# Side-chain changes in a minibinder against an archaeal CopG domain protein

The target was an archaeal ribbon-helix-helix protein containing a CopG domain.

Target sequence: MGATITTRVPDDIKKKIENISRIEHLDKSTVVRRLLSKAVKEWLIKNALEQYRDGKITIGKAANMVGIPLREMIAIAAKKGIPFQYSLDDLQEDFRAAQKEIKPSFHNHLSCKH

Starting binder sequence: SEEERQERIEMLKMEIMITQLIKEIEKEIHDDVIDFLLAHGEANGMTAEQVAQKEKQLREYYEKQQKENKELIAKLEKQLAEAQQ

This is the structural model for those sequences.
């Protein structure tokens, strides 16, 4: 069962959704969910890369926020012509963040052993 | 006691595994960042000299971290061997 979101769409968008449904042999609900998922992911990537470009986060943090591998986010940034902006401080922070993610996970596992 | 000894042994094994995983992840991050720099540094206005200097800076820090990780693993392995006698 999922959550429901209700909105009005322009008539031309509705017609295009109906055409996609026919072409892909998918019901309209499936087409809408697929397109929304893709659009949300693209928006999240754009938002994360804007923060990276603004110097607010590292490219590693940007990838983590979107839930994609670092290599993939780098490829997207490169394709979009986003400048390389990565300092030694950013590398230190990315290493520290990775250490924090790993150490608490194993520590919690050890805590359950008694 | 034997229970305390076995708990120490398991803790040391876990710490070694954690440190190995950290070492691997830091390598992946470093390699991805270096690939990004080399692929796009000059295209985005860095001179070849600036690219080379940035690569050296990042690589030197990475190598220092890897040395520290390896030294910690060696220390933990020595402690594990002592606990196992």
């Amino acid at each position: 069962m999922g959550a429901t979101i209700t909105t009005r769409v322009p008539d031309d968008i509705k017609k295009k959704i109906e055409n996609i449904s026919r072409i892909e042999h998918l019901d309209k609900s499936t087409v809408v969910r697929r397109l929304l998922s893709k659009a949300v992911k693209e928006w999240l990537i754009k938002n994360a890369l804007e923060q990276y470009r603004d110097g607010k986060i590292t490219i590693g943090k940007a990838a983590n926020m979107v839930g994609i591998p670092l290599r993939e986010m780098i490829a997207i940034a490169a394709k979009k012509g986003i400048p390389f902006q990565y300092s030694l401080d950013d590398l230190q922070e990315d290493f520290r963040a990775a250490q924090k993610e790993i150490k608490p996970s194993f520590h919690n596992h050890l805590s359950c052993k008694h | 006691s034997e229970e305390e000894r076995q708990e120490r042994i398991e803790m040391l094994k876990m710490e070694i595994m954690i440190t190995q995983l950290i070492k691997e992840i830091e390598k992946e991050i470093h390699d991805d960042v270096i690939d990004f720099l080399l692929a796009h540094g000059e295209a985005n206005g860095m001179t070849a000299e600036q690219v080379a200097q940035k690569e050296k800076q990042l690589r030197e820090y990475y190598e220092k971290q890897q040395k520290e990780n390896k030294e910690l693993i060696a220390k933990l392995e020595k402690q594990l061997a002592e606990a196992q006698q």

All structures were computed, and the effects on binding estimated from them have not been tested experimentally.

## Around target F95 and F106

The first trial introduced Y61H into the starting binder, which served as the initial template. On the binder's second helix, Y61 lay against target L88, L91, Q92 and F95. The variant's predicted affinity decreased sharply, and the mutation was discarded. No reliable complex was obtained, but the smaller, more polar histidine probably covered this largely hydrophobic patch poorly.

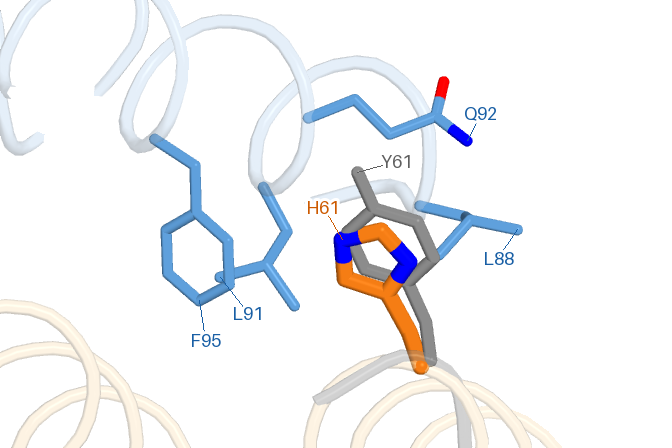
Y61H laid onto the template's pose, with the old side chain in gray, the new one in orange, and target L88, L91, Q92 and F95 in blue. Throughout, dashed lines are the polar contacts of just the one model drawn; a bond that most other predictions lack is treated as absent in the text.

On the first helix, E26S shortened a glutamate that touched target F95 and hydrogen-bonded to target Q99. The modeled complex was likely much looser than the template's, so E26 stayed. The variant could not be placed with confidence; serine may have been too short to reach the target's phenyl ring.

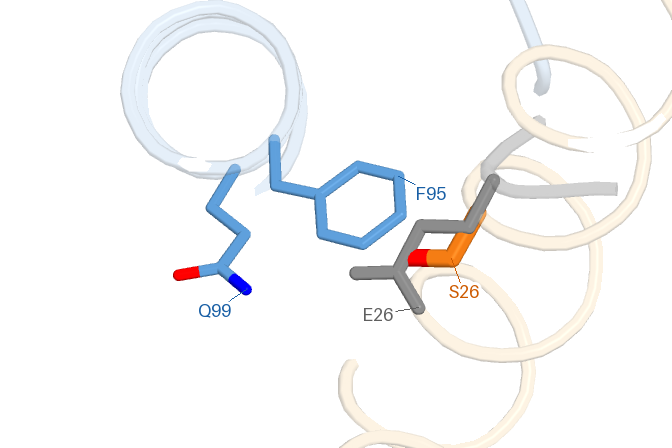
E26S beside target F95 and Q99.

E26W replaced the same glutamate with tryptophan. This variant was expected to bind far more weakly than the template and was also dropped. Its pose was uncertain, although the bulky fused rings may have fitted badly beside target F95.

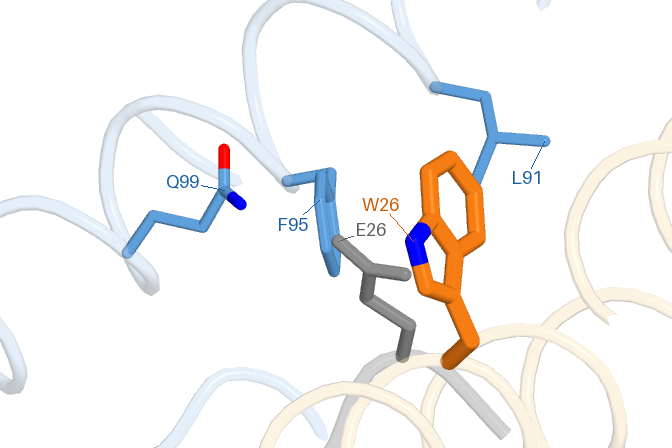
E26W with target L91, F95 and Q99.

M14Q and M17S together replaced two methionines resting on target F106, of which M14 also reached target L110. In the prediction, the pair made for an essentially unchanged binder and was not adopted. Neither new residue held a steady contact. Binder I18 and L21 also lost target F106, while I18 gained target K103, suggesting that packing on F106 was dispensable.

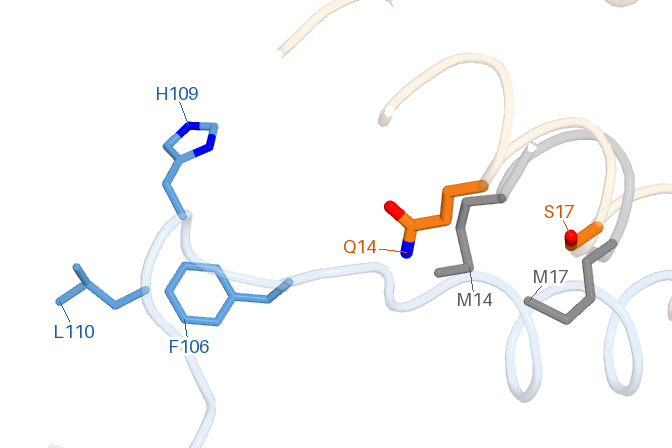
M14Q and M17S near target F106, H109 and L110.

## From target I74 to K103

V33W enlarged a valine seated against target F84 and Y86. The model estimated that it greatly diminished binding, and valine was retained. No dependable pose emerged, plausibly because the indole was too large for the space.

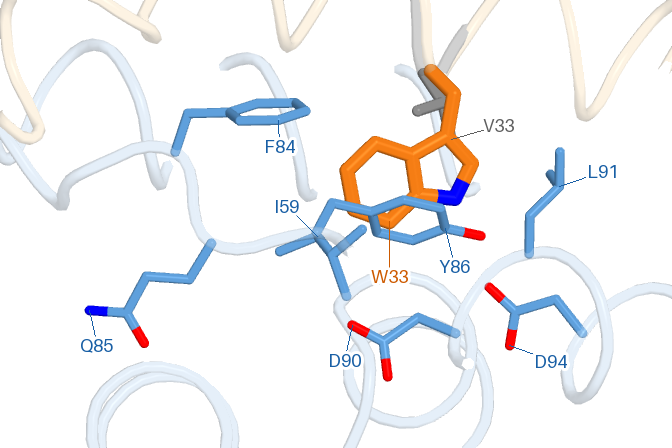
V33W laid onto the template's pose among target I59, F84, Q85, Y86, D90, L91 and D94.

The next trial combined I22Q and Q65K. Binder I22 had contacted target Q99, I102 and K103, and binder Q65 had touched target F95. Computed binding was about the same, and the template stood. Q22 lay against target Q99 and I102 and hydrogen-bonded to the target backbone at F95 and Q99, while K65 still touched F95. Among other shifts, binder E26 lost its bond to target Q99 and binder Y62 left target F95, so gains and losses may have canceled.

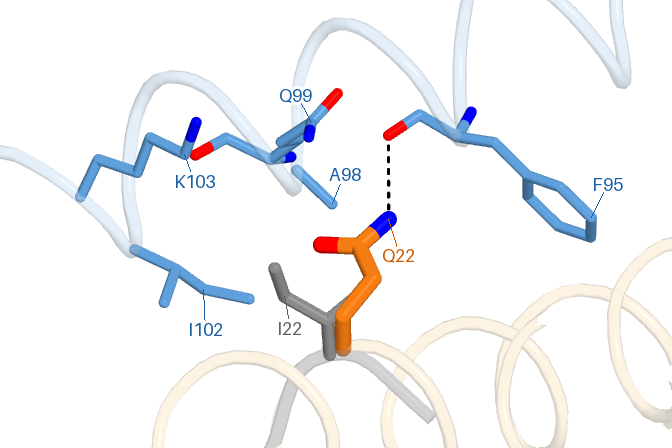
I22Q with target F95, A98, Q99, I102 and K103.

F36D put aspartate in place of a phenylalanine that leaned on target I74 and F84. Predicted affinity fell steeply, and the mutation was rejected. Its contacts could not be established, but burying a carboxylate against these nonpolar residues would probably be costly.

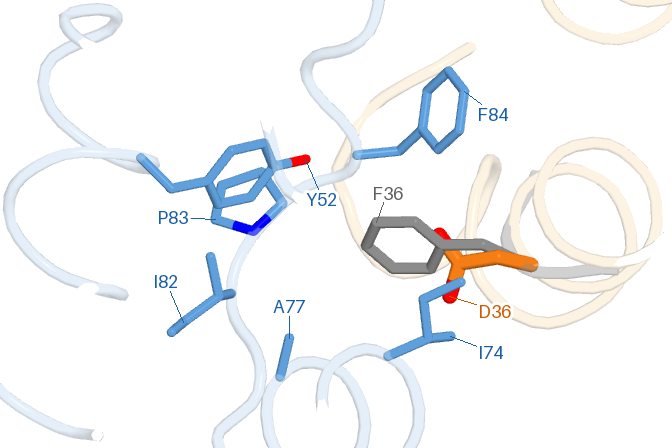
F36D laid onto the template's pose near target Y52, I74, A77, I82, P83 and F84.

E26Q exchanged the glutamate beside target F95 and Q99 for its neutral amide. The modeled complex was likely no different in strength from the template's, and the mutation was left out. Q26 kept the contact with target F95 but lost the hydrogen bond, and binder I18 gained target K103. Packing therefore seemed to matter more at position 26 than charge or that bond.

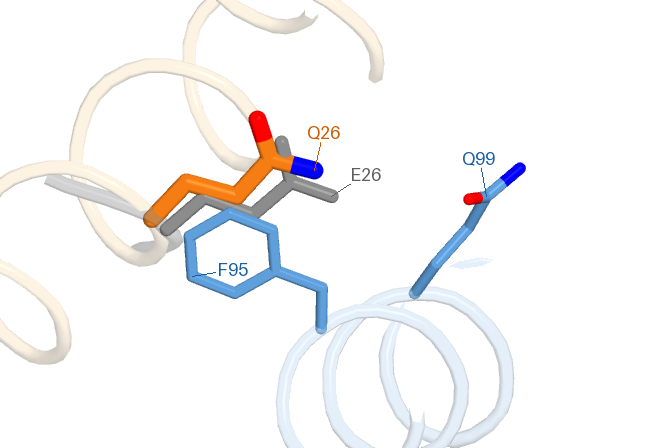
E26Q beside target F95 and Q99.

I18Q placed a polar side chain where isoleucine had rested on target F106. The variant was expected to bind more tightly and became the template. Q18 lay against target I102 and K103, binder T19 gained a hydrogen bond to that lysine, and binder M17 and L21 parted from target F106. Glutamine, with its aliphatic stem and polar tip, may have suited this mixed surface.

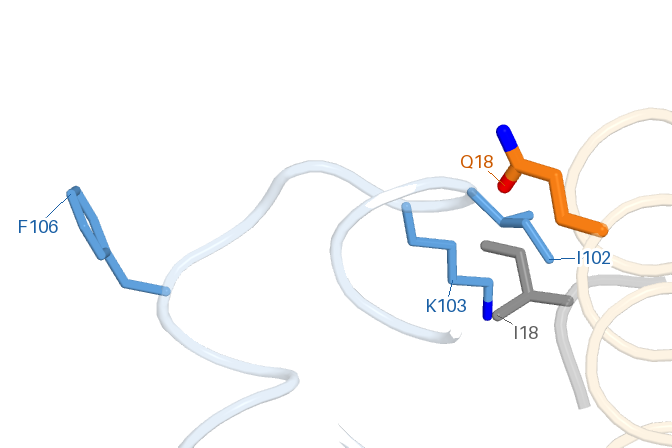
I18Q with target I102, K103 and F106.

F36G removed the side chain that contacted target I74 and F84. In the prediction it made for a far better binder, and it joined I18Q in the template. G36 only grazed those residues, and binder D32 lost its salt bridge to target R71, so the contacts did not explain the gain. Glycine possibly relieved crowding without introducing the charge that aspartate had brought.

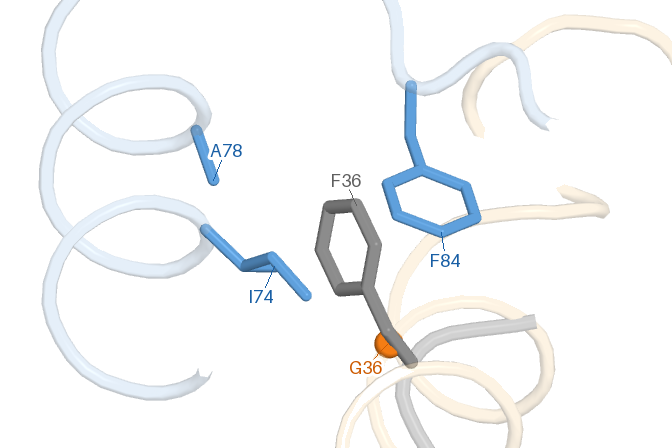
F36G facing target I74, A78 and F84.

## The first helix and the target's C-terminal stretch

L21K substituted lysine for a leucine touching target I102. The model estimated no appreciable change in binding, and leucine stayed. K21 preserved the contact, presumably through its methylene groups. Binder D32 and D35 gained salt bridges to target R71 without evident benefit.

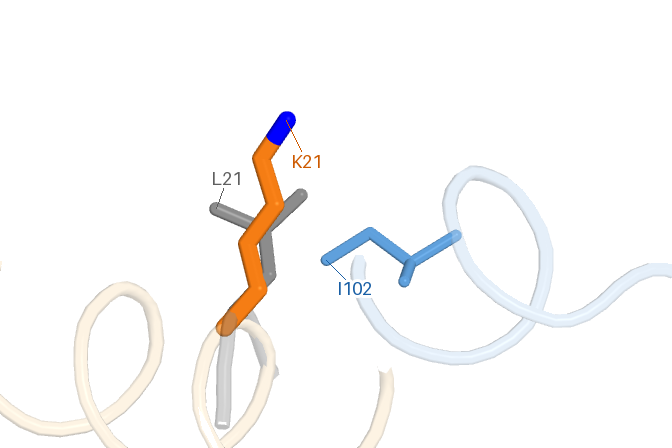
L21K against target I102.

E15L replaced a glutamate that merely brushed target K103. Computed binding was essentially unaltered, and the mutation was not kept. L15 reached target F106 and L110, again suggesting that this patch offered little.

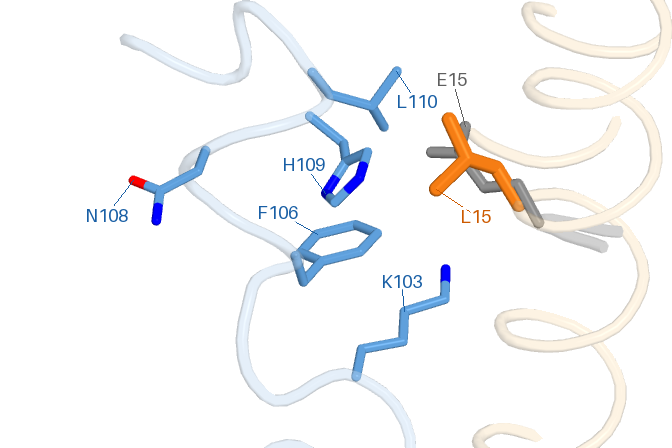
E15L near target K103, F106, N108, H109 and L110.

I25K was paired with E26Q, altering the isoleucine on target I102 and the glutamate on target F95 and Q99. Predicted affinity was roughly maintained, and neither mutation was carried forward. K25 shifted to target A98, while Q26 again held target F95 without the hydrogen bond. The lysine's new contact may have offset the one it lost.

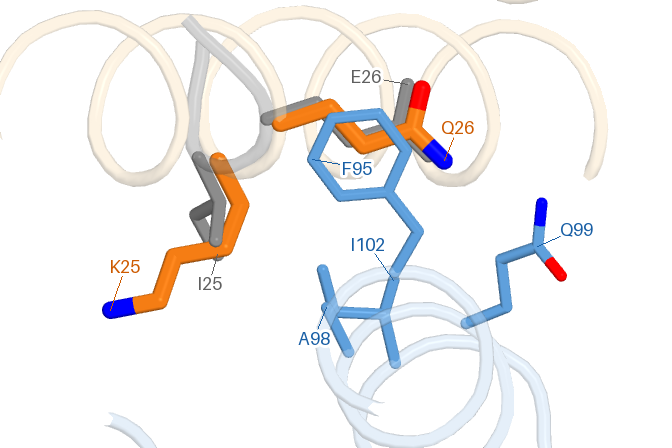
I25K and E26Q with target F95, A98, Q99 and I102.

R8L changed an arginine that had no persistent contact with the target. The modeled complex was likely about as tight as before, and the template was unchanged. Leucine did not engage the target either, as expected of a position outside the interface.

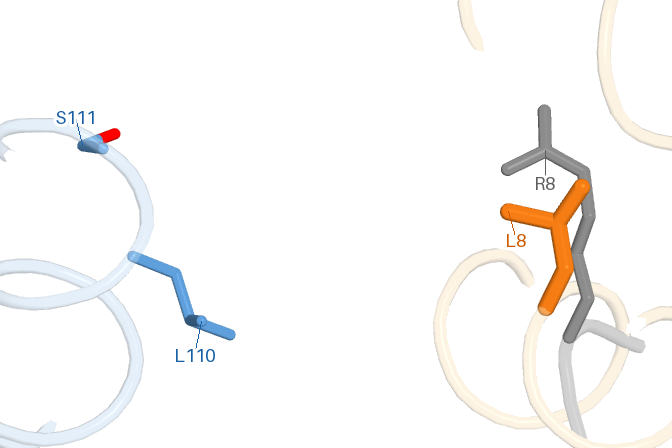
R8L with target L110 and S111.

## Along the first helix, from target I102 to R71

I22Y and D32K were introduced together. Binder I22 had lain against target Q99, I102 and K103, while binder D32 had touched target L70 and R71 and hydrogen-bonded to the latter's backbone. The variant was expected to bind far more weakly and was discarded. It gave no trustworthy pose. Tyrosine may have crowded its site, or lysine may have repelled target R71, but the trial could not separate these effects.

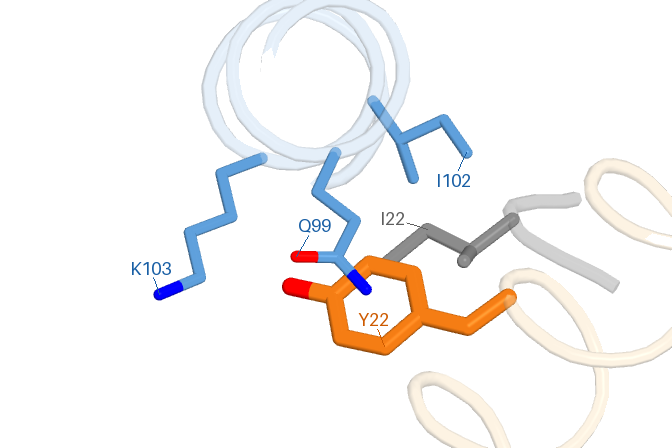
I22Y beside target Q99, I102 and K103.

L21M exchanged the leucine on target I102 for methionine. It made for a binder of similar predicted strength and was not adopted. M21 kept the same contact, as lysine had, so a long aliphatic segment appeared sufficient here.

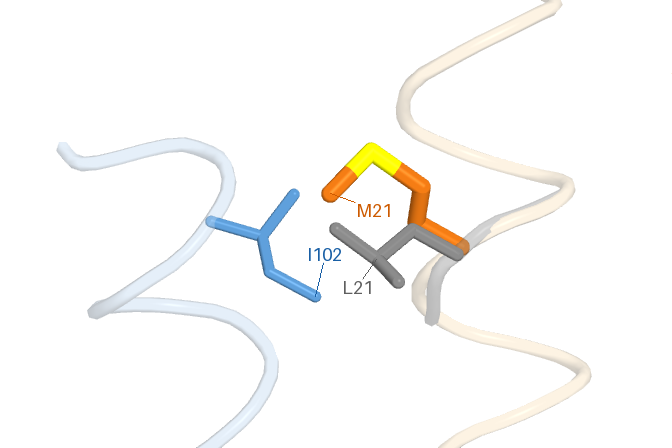
L21M against target I102.

E26Y and N44S changed the glutamate on target F95 and Q99 along with an asparagine lying against target P83 and F84. The model estimated that the pair boosted binding, and both were kept. Y26 rested on target F95 without the bond to Q99, while S44 retained the asparagine's contacts and added a hydrogen bond to the backbone of target F84. A single aromatic ring may have fitted where tryptophan's two did not, and serine may have secured the target loop, but neither mutation was tested alone.

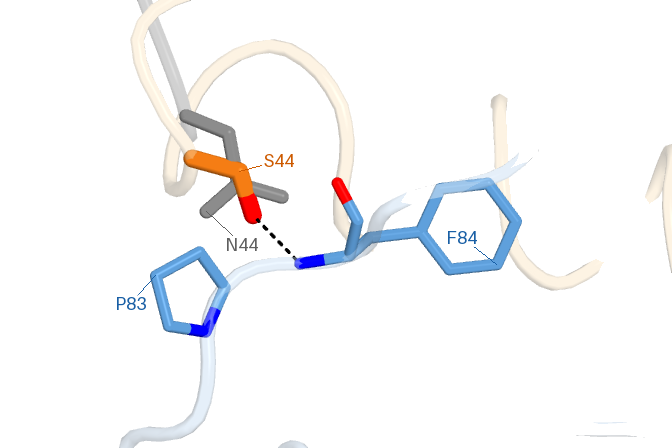
N44S beside target P83 and F84.

## The interface as a whole

The best design carried I18Q, E26Y, F36G and N44S. It had a confidently modeled interface and was predicted to bind far better than the starting binder.

Final sequence: SEEERQERIEMLKMEIMQTQLIKEIYKEIHDDVIDGLLAHGEASGMTAEQVAQKEKQLREYYEKQQKENKELIAKLEKQLAEAQQ

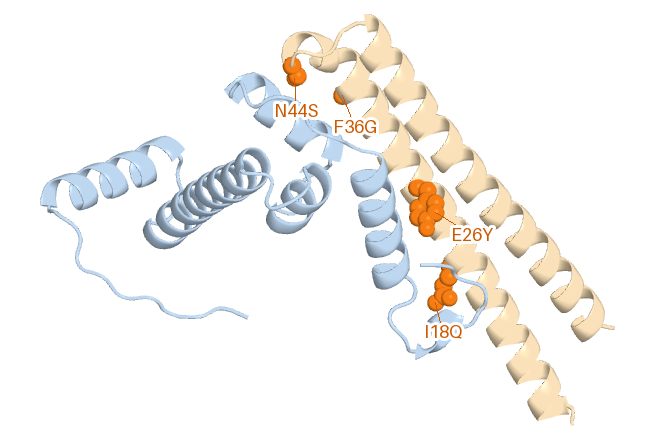
The final complex, with the target in pale blue, the binder in pale orange and the side chains that differ from the start as orange spheres.

The predictions favored a binder that covered the hydrophobic surface around target L88, L91 and F95. Binder Y61 appeared central, supported by I29, L58 and Y62. Position 26 seemed to need a side chain that reached target F95 without excess bulk: glutamate, glutamine or, alongside S44, tyrosine. On one flank, binder I22 and a polar Q18 met target I102 and K103. On the other, a compact V33, L37 and S44 lined the target loop from P83 to Y86, and glycine was strongly preferred at position 36.

The predictions disfavored histidine at binder position 61, serine or tryptophan at 26, tryptophan at 33, aspartate at 36, and the combination of Y22 with K32. They tolerated the changes tried at positions 8, 14, 15, 17, 21 and 25, and gave no clear reward for extra hydrophobic contact with target F106 and L110.